Antibody variants against a bacterial ABM domain-containing protein

An arginine on a helix is the landmark of this site on our target, a bacterial ABM domain-containing protein. Around it lie charged helical residues and loops dotted with prolines. The binder is an antibody Fv.

Target sequence: MVLEVALIDILPGNEDAFAAAYAEGHKLLVGTPGCRSVRMTRGVESPSRFVLLVEWDSVEAHEQNFRASDRFTRWRELIGPHFAAPPRVEHFVDVAV

Starting design: VH: QVQLQQWGAGLLKPSETLSLTCAVYGGSLSGYFWSWIRQPPGKGLEWIGEIQHYGYTNYNPSLKSRVTMSVDTSKNQFSLKVSSVTAADTAVYFCARSAENMFNLDVWGKGTTVTVSS VL: QSVLTQPPSASGTPGQRVSISCSGSSSLLGGNPVWWYQQLPGTAPKLLIFGNNRRPSGVPDRFSGSKSGTSASLAISGLRSEDEADYYCAAQKFGTLLIVFGTGTKVTVL

Computed backbone of the complex, before any changes:
Amino acid sequence: MVLEVALIDILPGNEDAFAAAYAEGHKLLVGTPGCRSVRMTRGVESPSRFVLLVEWDSVEAHEQNFRASDRFTRWRELIGPHFAAPPRVEHFVDVAV
Amino acid sequence: QVQLQQWGAGLLKPSETLSLTCAVYGGSLSGYFWSWIRQPPGKGLEWIGEIQHYGYTNYNPSLKSRVTMSVDTSKNQFSLKVSSVTAADTAVYFCARSAENMFNLDVWGKGTTVTVSS
Amino acid sequence: QSVLTQPPSASGTPGQRVSISCSGSSSLLGGNPVWWYQQLPGTAPKLLIFGNNRRPSGVPDRFSGSKSGTSASLAISGLRSEDEADYYCAAQKFGTLLIVFGTGTKVTVL
């Protein structure tokens, strides 16, 4: 199990349109095999910044089941126009306590 | 620093198949959509379609029935075929790329002139 | 199908400001950003503006863009002879992956 962290900068003025597009995009992520949870957050200090948090069974599940599929094409169609820059995406594992 | 070099048949007869190839230097196919755009003589630009390195394609609906794109990851190349050409397909053809999350065509090939004769 | 309309030409003398309009339907310019491309004679297009008003690295700040409603504009301040080119706006058609280019504007430096 890994946590995808996507740092998303949105064109200033497009935040509401992005949030509306994400409502549809959320369904694409939740419906993806190997997706365990999806959470989109918006910056308090920087309201045009968003952080997408997705739990995946594995990095391979994210890549094979979402990025290498028509789900990703639909995602790009919905939200890609609102990006100020390409999202920065990395995967993390829990640090044991 | 990324460069696109393109080649293919320049002179075709009606009903033949146009075939063009674009090679990527100084970068990877991964993380991008790879596009073809054409420009008839003295006219504007027309987007033909795109392919991602996994092989998924999106085509301009006006051309979809005649267009096929492919990728060869071992050669770092992608290709365009347009079937059943007519004089209307005479144009300069460009390859280009965009980041797979965006629509910025940020690197372009130099263009290949294709002429369809009668 | 959908068209982004530009004036066929624009002109100015060195040092002047030239503006190029781009208009289209709400399905092209309503909620989606505009792109601008420069095509110097005999060359491939080059990305000039994205996200309505953002310049890629290497594009001089004398190029600027704006968008309001279904209308967009590219401005060239401090016009130089090397700016003589064709300029195209572009947009993604809403609900599709289709990129539509504008009709093009030839800028002449007098």

All structures and binding changes here are computed, not measured. H: and L: mark the binder's heavy and light chains, each numbered sequentially, and target residues have no prefix. Each variant is made from the running best, initially the starting design, and compared with it.

Problem. True or false: the L:Pro33 to Met variant is predicted to bind less tightly than the running best.

Solution. True. In CDR-L1, the proline rests against Leu11 and Pro81, whereas the methionine variant cannot be placed reliably on the target. The compact, rigid ring may suit this patch better than a long, flexible chain.

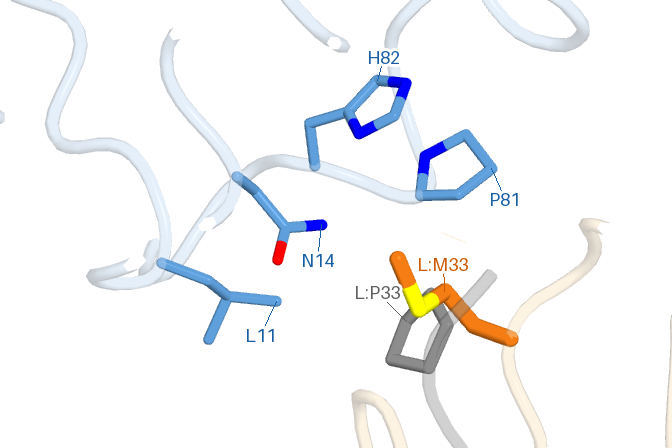
L:Pro33 to Met, with the old side chain gray, the new one orange, and target residues including Leu11 and Pro81 blue. Throughout, dashed lines are the polar contacts of just the one model drawn; a bond that most other predictions lack is treated as absent in the text.

Problem. Tell me plainly whether H:Tyr54 to Thr with H:Asn101 to Gln helps or harms predicted binding.

Solution. Neither, really. In CDR-H2, threonine keeps the tyrosine's contact with Ala68 but loses Arg67. In CDR-H3, the longer glutamine keeps Phe83 and Pro87, reaches Phe72 and hydrogen-bonds to Trp75. Loss and gain may cancel, and neither edit is kept.

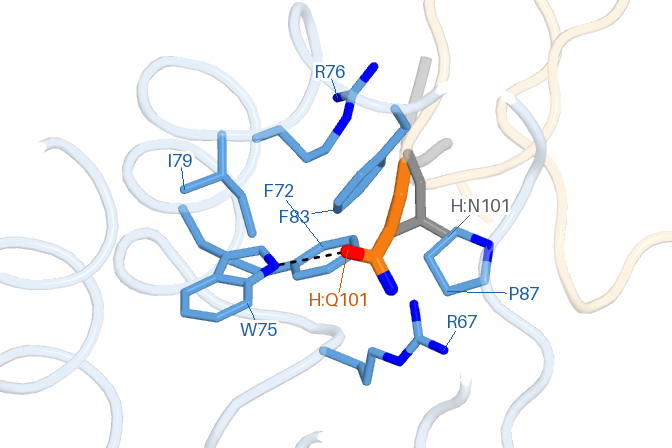
H:Asn101 to Gln, beside Phe72, Trp75, Phe83 and Pro87.

Problem. Would you call H:Ser30 to Arg with L:Leu97 to Gly a gain or a loss for modelled binding?

Solution. Seemingly a gain, and this becomes the running best. Neither residue at H:30, in CDR-H1, makes a steady contact here. In CDR-L3, leucine lies against Thr73 and Glu77, while glycine only grazes Glu77. Nearby, L:Gly95 gains a backbone hydrogen bond to Arg74, L:Thr96 loses one to Glu77, and H:Phe103 trades Gly80 for Glu77. The loop may resettle, but neither edit can be credited alone.

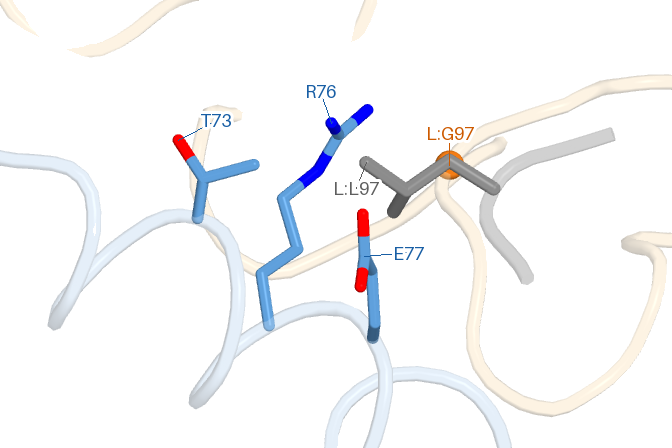
L:Leu97 to Gly, beside Thr73, Arg76 and Glu77.

Problem. Up, down, or flat: computed binding after H:Ala99 to Leu with L:Gly95 to Ser?

Solution. Down, so both are dropped. The CDR-H3 alanine has no steady contact, and the CDR-L3 glycine bonds through its backbone to Arg74. Both edits add bulk, but the variant's placement is uncertain and the blame cannot be divided.

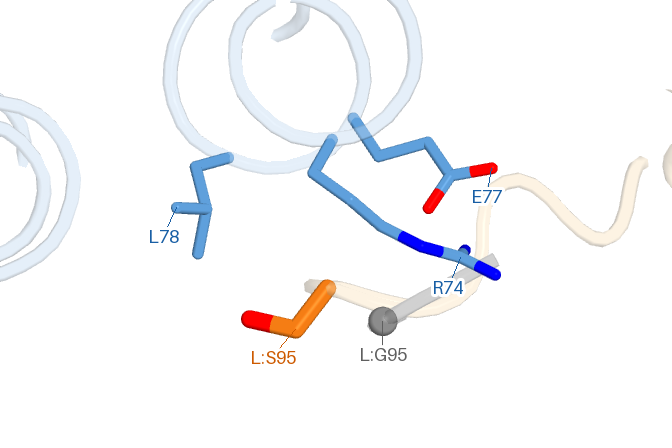
L:Gly95 to Ser, beside Arg74, Glu77 and Leu78.

Problem. Is the H:Asn101 to Phe variant expected to bind worse than the running best?

Solution. No, it is about equivalent. The ring keeps the asparagine's contacts with Phe72, Phe83 and Pro87 and adds Arg67 and Val89. Touching more of the target need not improve a design, and asparagine stays.

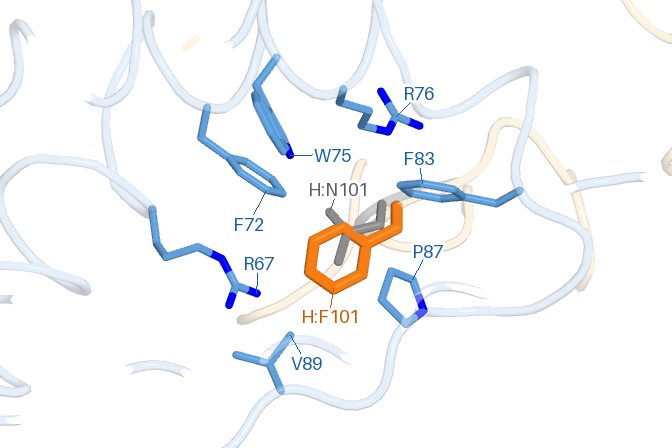
H:Asn101 to Phe, among Arg67, Phe72, Phe83, Pro87 and Val89.

Problem. True or false: L:Gly97 to Tyr weakens predicted binding.

Solution. False; it is roughly equal, and glycine stays. Tyrosine leans more fully on Glu77 and L:Asn32 meets Pro81, but the bond from L:Gly95 to Arg74 disappears. Since a large ring is tolerated, small size alone seems not to explain the earlier gain.

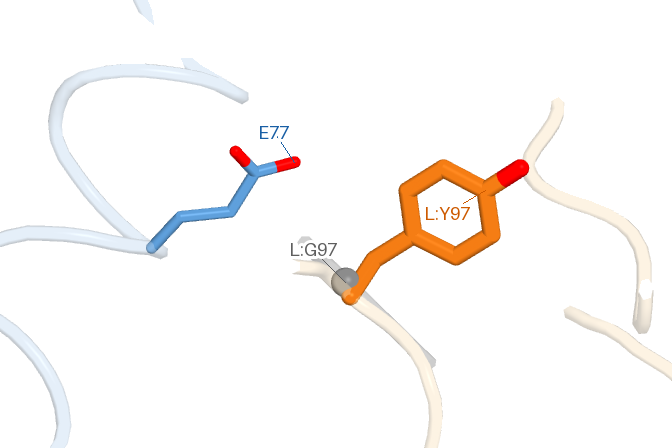
L:Gly97 to Tyr, beside Glu77.

Problem. Tell me plainly whether L:Arg54 to Gly helps or harms modelled binding.

Solution. Neither, really. This CDR-L2 arginine lies along Leu11 and Ala84, whereas glycine merely brushes Leu11. L:Phe50 now meets Leu11 and L:Trp35 meets Pro81, perhaps compensating with their own nonpolar surfaces. The arginine is retained.

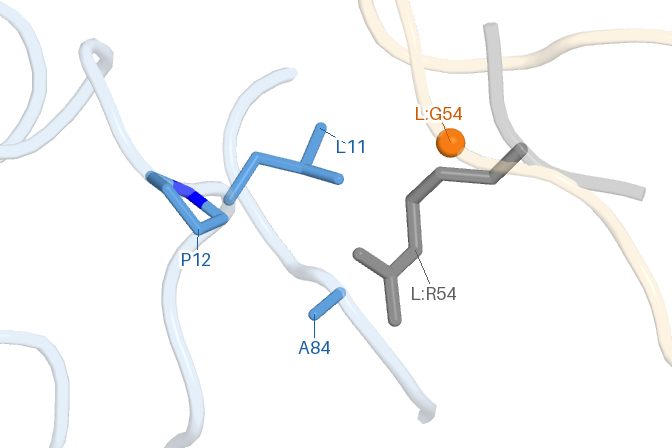
L:Arg54 to Gly, beside Leu11, Pro12 and Ala84.

Problem. In your view, is L:Gly95 to Ala a gain or a loss for computed binding?

Solution. Seemingly a loss, so glycine remains. The backbone bond to Arg74 survives, although H:Asn101 loses Phe72. These contacts explain little. Perhaps CDR-L3 needs glycine's flexibility or small size here, which would also fit the serine variant.

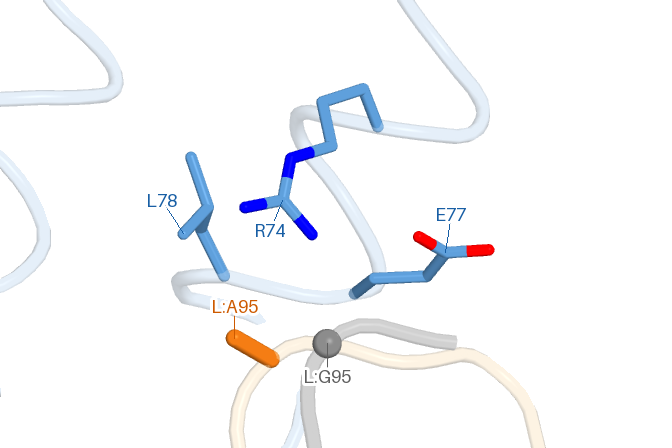
L:Gly95 to Ala, beside Arg74, Glu77 and Leu78.

Problem. Up, down, or flat: predicted binding after H:Met102 to Gln?

Solution. Far down, and the edit is discarded. This CDR-H3 methionine bonds through its backbone to Arg76, our landmark arginine, and nestles against Phe83, Ala85 and Pro86. No dependable arrangement emerges with glutamine. Its length is similar, but its polar amide probably suits this nonpolar patch poorly.

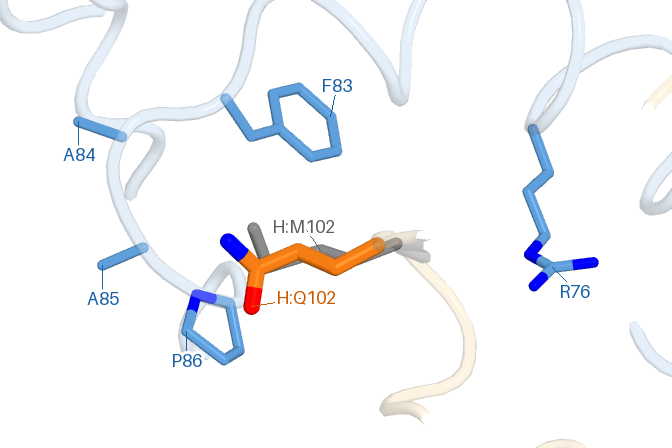
H:Met102 to Gln, beside Arg76, Phe83, Ala85 and Pro86.

Problem. Is the L:Gln92 to Leu variant predicted to bind worse than the running best?

Solution. No, it is better, and becomes the running best. In CDR-L3, glutamine's hydrogen bond to the Glu77 backbone gives way to leucine's contact with Pro81, while H:Asn101 loses Phe72. Covering a nonpolar ring may be worth more than a hydrogen bond that water could also supply.

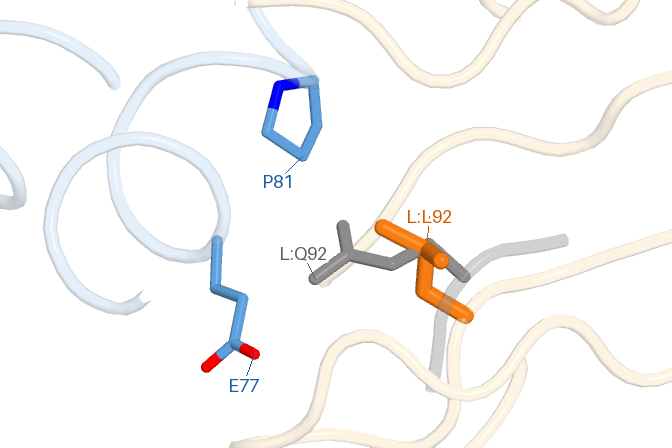
L:Gln92 to Leu, beside Glu77 and Pro81.

Problem. True or false: H:Phe103 to Asp with L:Gly95 to Tyr weakens modelled binding.

Solution. True, and greatly, so neither is kept. The CDR-H3 phenylalanine spans Arg76, Glu77 and Pro81, while the glycine now just skims Arg74 and Glu77. The variant has no trustworthy placement. Aspartate would replace a broad ring with a negative charge near Glu77, and tyrosine might crowd CDR-L3. Either or both could be responsible.

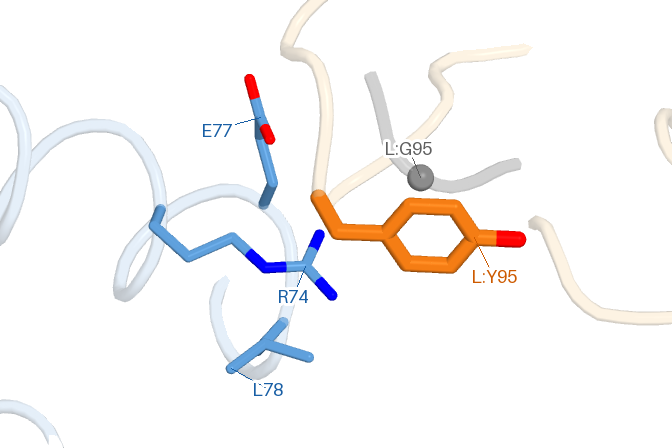
L:Gly95 to Tyr, laid onto the earlier design's pose beside Arg74, Glu77 and Leu78.

Problem. Tell me plainly whether H:Ser98 to Ala helps or harms computed binding.

Solution. Neither, really. Removing this CDR-H3 hydroxyl removes a hydrogen bond to Arg76 and leaves only a glancing contact. The bond appears dispensable, perhaps because Arg76 has other partners. Serine stays.

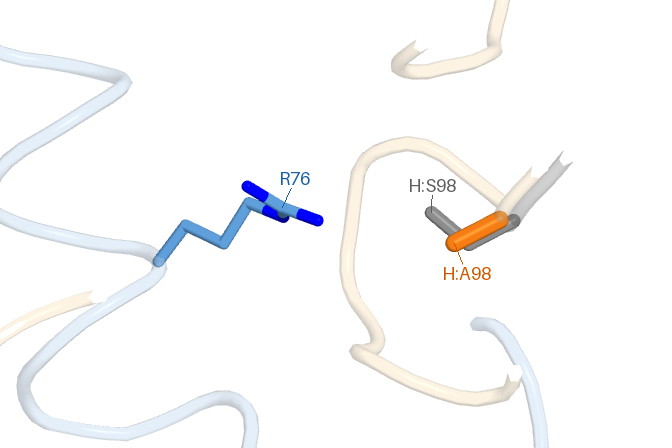
H:Ser98 to Ala, beside Arg76.

Problem. Would you call H:Arg30 to Leu a gain or a loss for predicted binding?

Solution. Seemingly a wash, so arginine stays. In the current running best it forms a salt bridge with Glu63, whereas leucine finds no lasting partner. That bridge is absent when the arginine first appears, and probably contributes little.

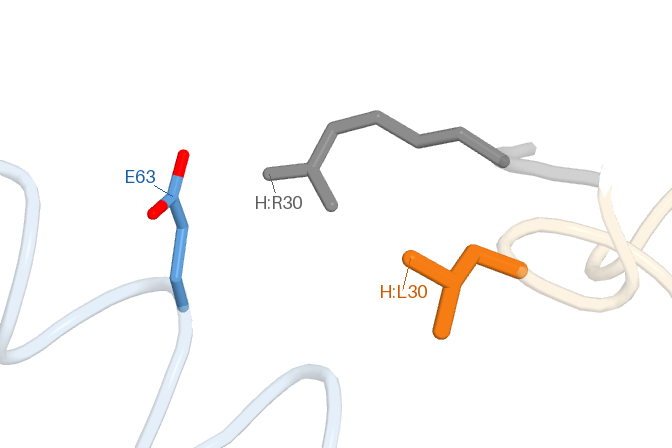
H:Arg30 to Leu, beside Glu63.

Problem. Up, down, or flat: modelled binding after H:Glu100 to Tyr?

Solution. Flat, and glutamate is retained. In CDR-H3, its salt bridge with Arg67 becomes a hydrogen bond, contact with Phe72 persists, and the backbone bond to Arg76 goes, as does the H:Arg30 bridge. New packing may offset these losses, as H:Phe33 meets Phe72 and Thr73, and H:Asn101 regains Phe72.

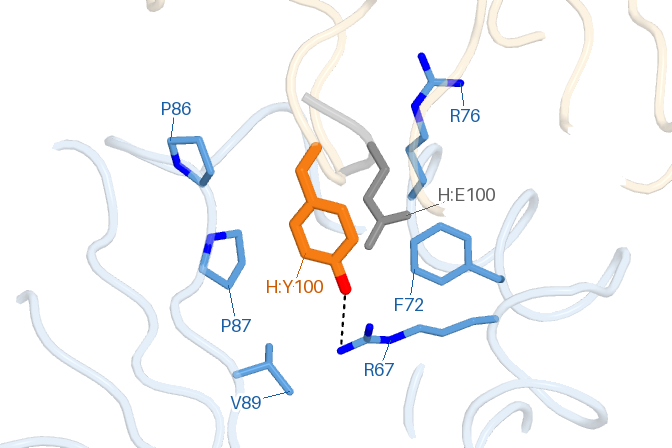
H:Glu100 to Tyr, beside Arg67, Phe72 and Arg76.

Problem. With L:Leu92 now in place, is the H:Met102 to Gln variant expected to bind worse than the running best?

Solution. Yes, it is worse, and methionine stays. This time glutamine can be placed, keeping the backbone bond to Arg76 and contacts with Ala85 and Pro86 but losing Phe83. That again suggests the nonpolar side chain matters.

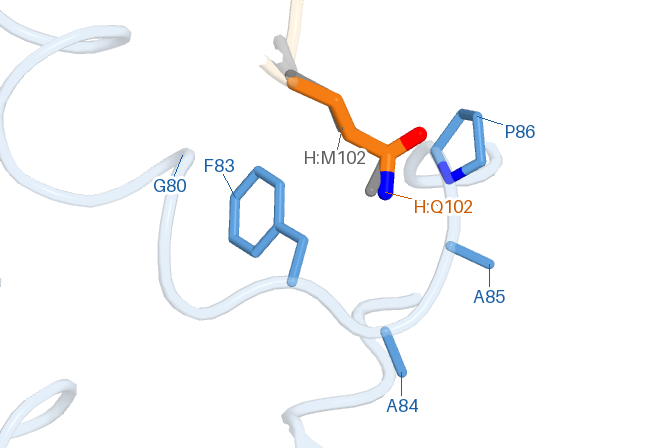
H:Met102 to Gln, beside Phe83, Ala85 and Pro86.

Problem. True or false: H:Glu50 to Trp with L:Thr96 to Lys weakens predicted binding.

Solution. True, by a wide margin, and both are dropped. The CDR-H2 glutamate forms a salt bridge with Arg76, while the CDR-L3 threonine hardly reaches Glu77. How the variant sits is unresolved. Replacing the arginine's charged partner with a bulky ring is a plausible cause, but the lysine cannot be cleared.

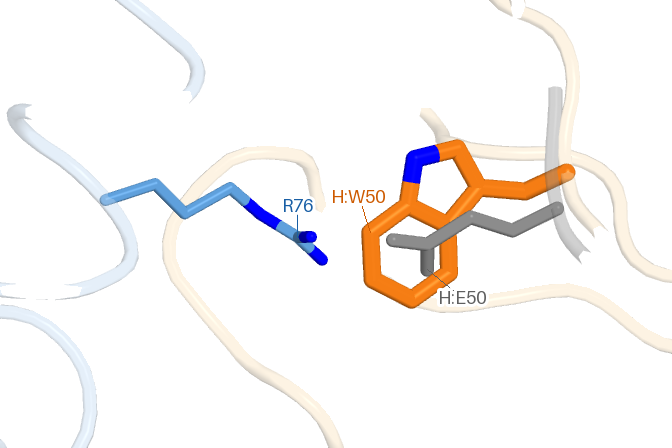
H:Glu50 to Trp, beside Arg76.

Problem. Tell me plainly whether H:Tyr56 to His helps or harms computed binding.

Solution. It helps, and is carried forward. In CDR-H2, tyrosine rests only on Ser69. Histidine fits against Ala68, Ser69 and Asp70 and hydrogen-bonds to Asp70 and Thr73. H:Asn58 also bonds to Thr73, H:Tyr54 reaches Glu63, and H:Phe33 meets Phe72. The smaller ring, able to donate and accept hydrogen bonds, probably lets the loop settle closer to this polar stretch.

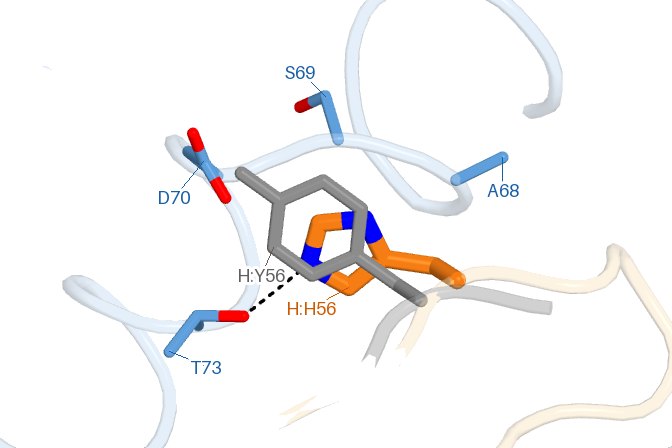
H:Tyr56 to His, beside Ala68, Ser69, Asp70 and Thr73.

That variant is the overall best and is predicted to bind far better than the start. It carries H:Ser30 to Arg, H:Tyr56 to His, L:Gln92 to Leu and L:Leu97 to Gly.

Final design: VH: QVQLQQWGAGLLKPSETLSLTCAVYGGSLRGYFWSWIRQPPGKGLEWIGEIQHYGHTNYNPSLKSRVTMSVDTSKNQFSLKVSSVTAADTAVYFCARSAENMFNLDVWGKGTTVTVSS VL: QSVLTQPPSASGTPGQRVSISCSGSSSLLGGNPVWWYQQLPGTAPKLLIFGNNRRPSGVPDRFSGSKSGTSASLAISGLRSEDEADYYCAALKFGTGLIVFGTGTKVTVL

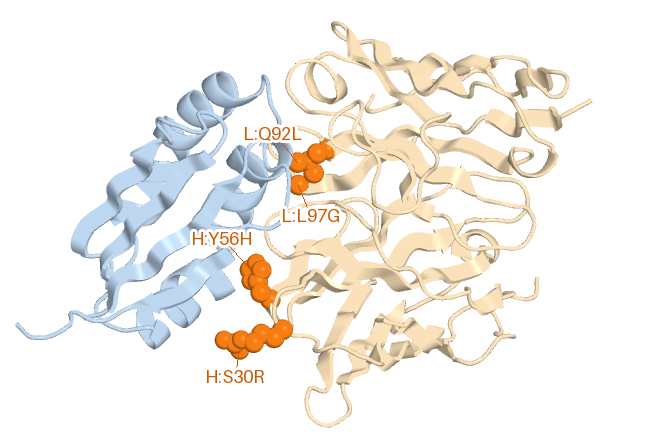
The whole final complex, with the target pale blue, the binder pale orange, and side chains that differ from the start as orange spheres.

So what does this target want? The predictions favor surrounding Arg76 with the acidic H:Glu50, the aromatic H:Phe103 and the backbone of H:Met102, although the first two are tested only in paired edits. They favor a nonpolar side chain at H:102 against Phe83, Ala85 and Pro86, a compact hydrogen-bonding ring at H:56 facing Asp70 and Thr73, proline at L:33 beside Pro81, and glycine at L:95. Leucine is preferred to glutamine at L:92, though its Pro81 contact does not persist in the final complex.

Positions H:30, H:98, H:100, H:101, L:54 and L:97 appear more forgiving. The predictions discourage a polar amide at H:102, methionine at L:33 and added bulk at L:95, and, less certainly, removing the charge at H:50 or introducing an acid at H:103.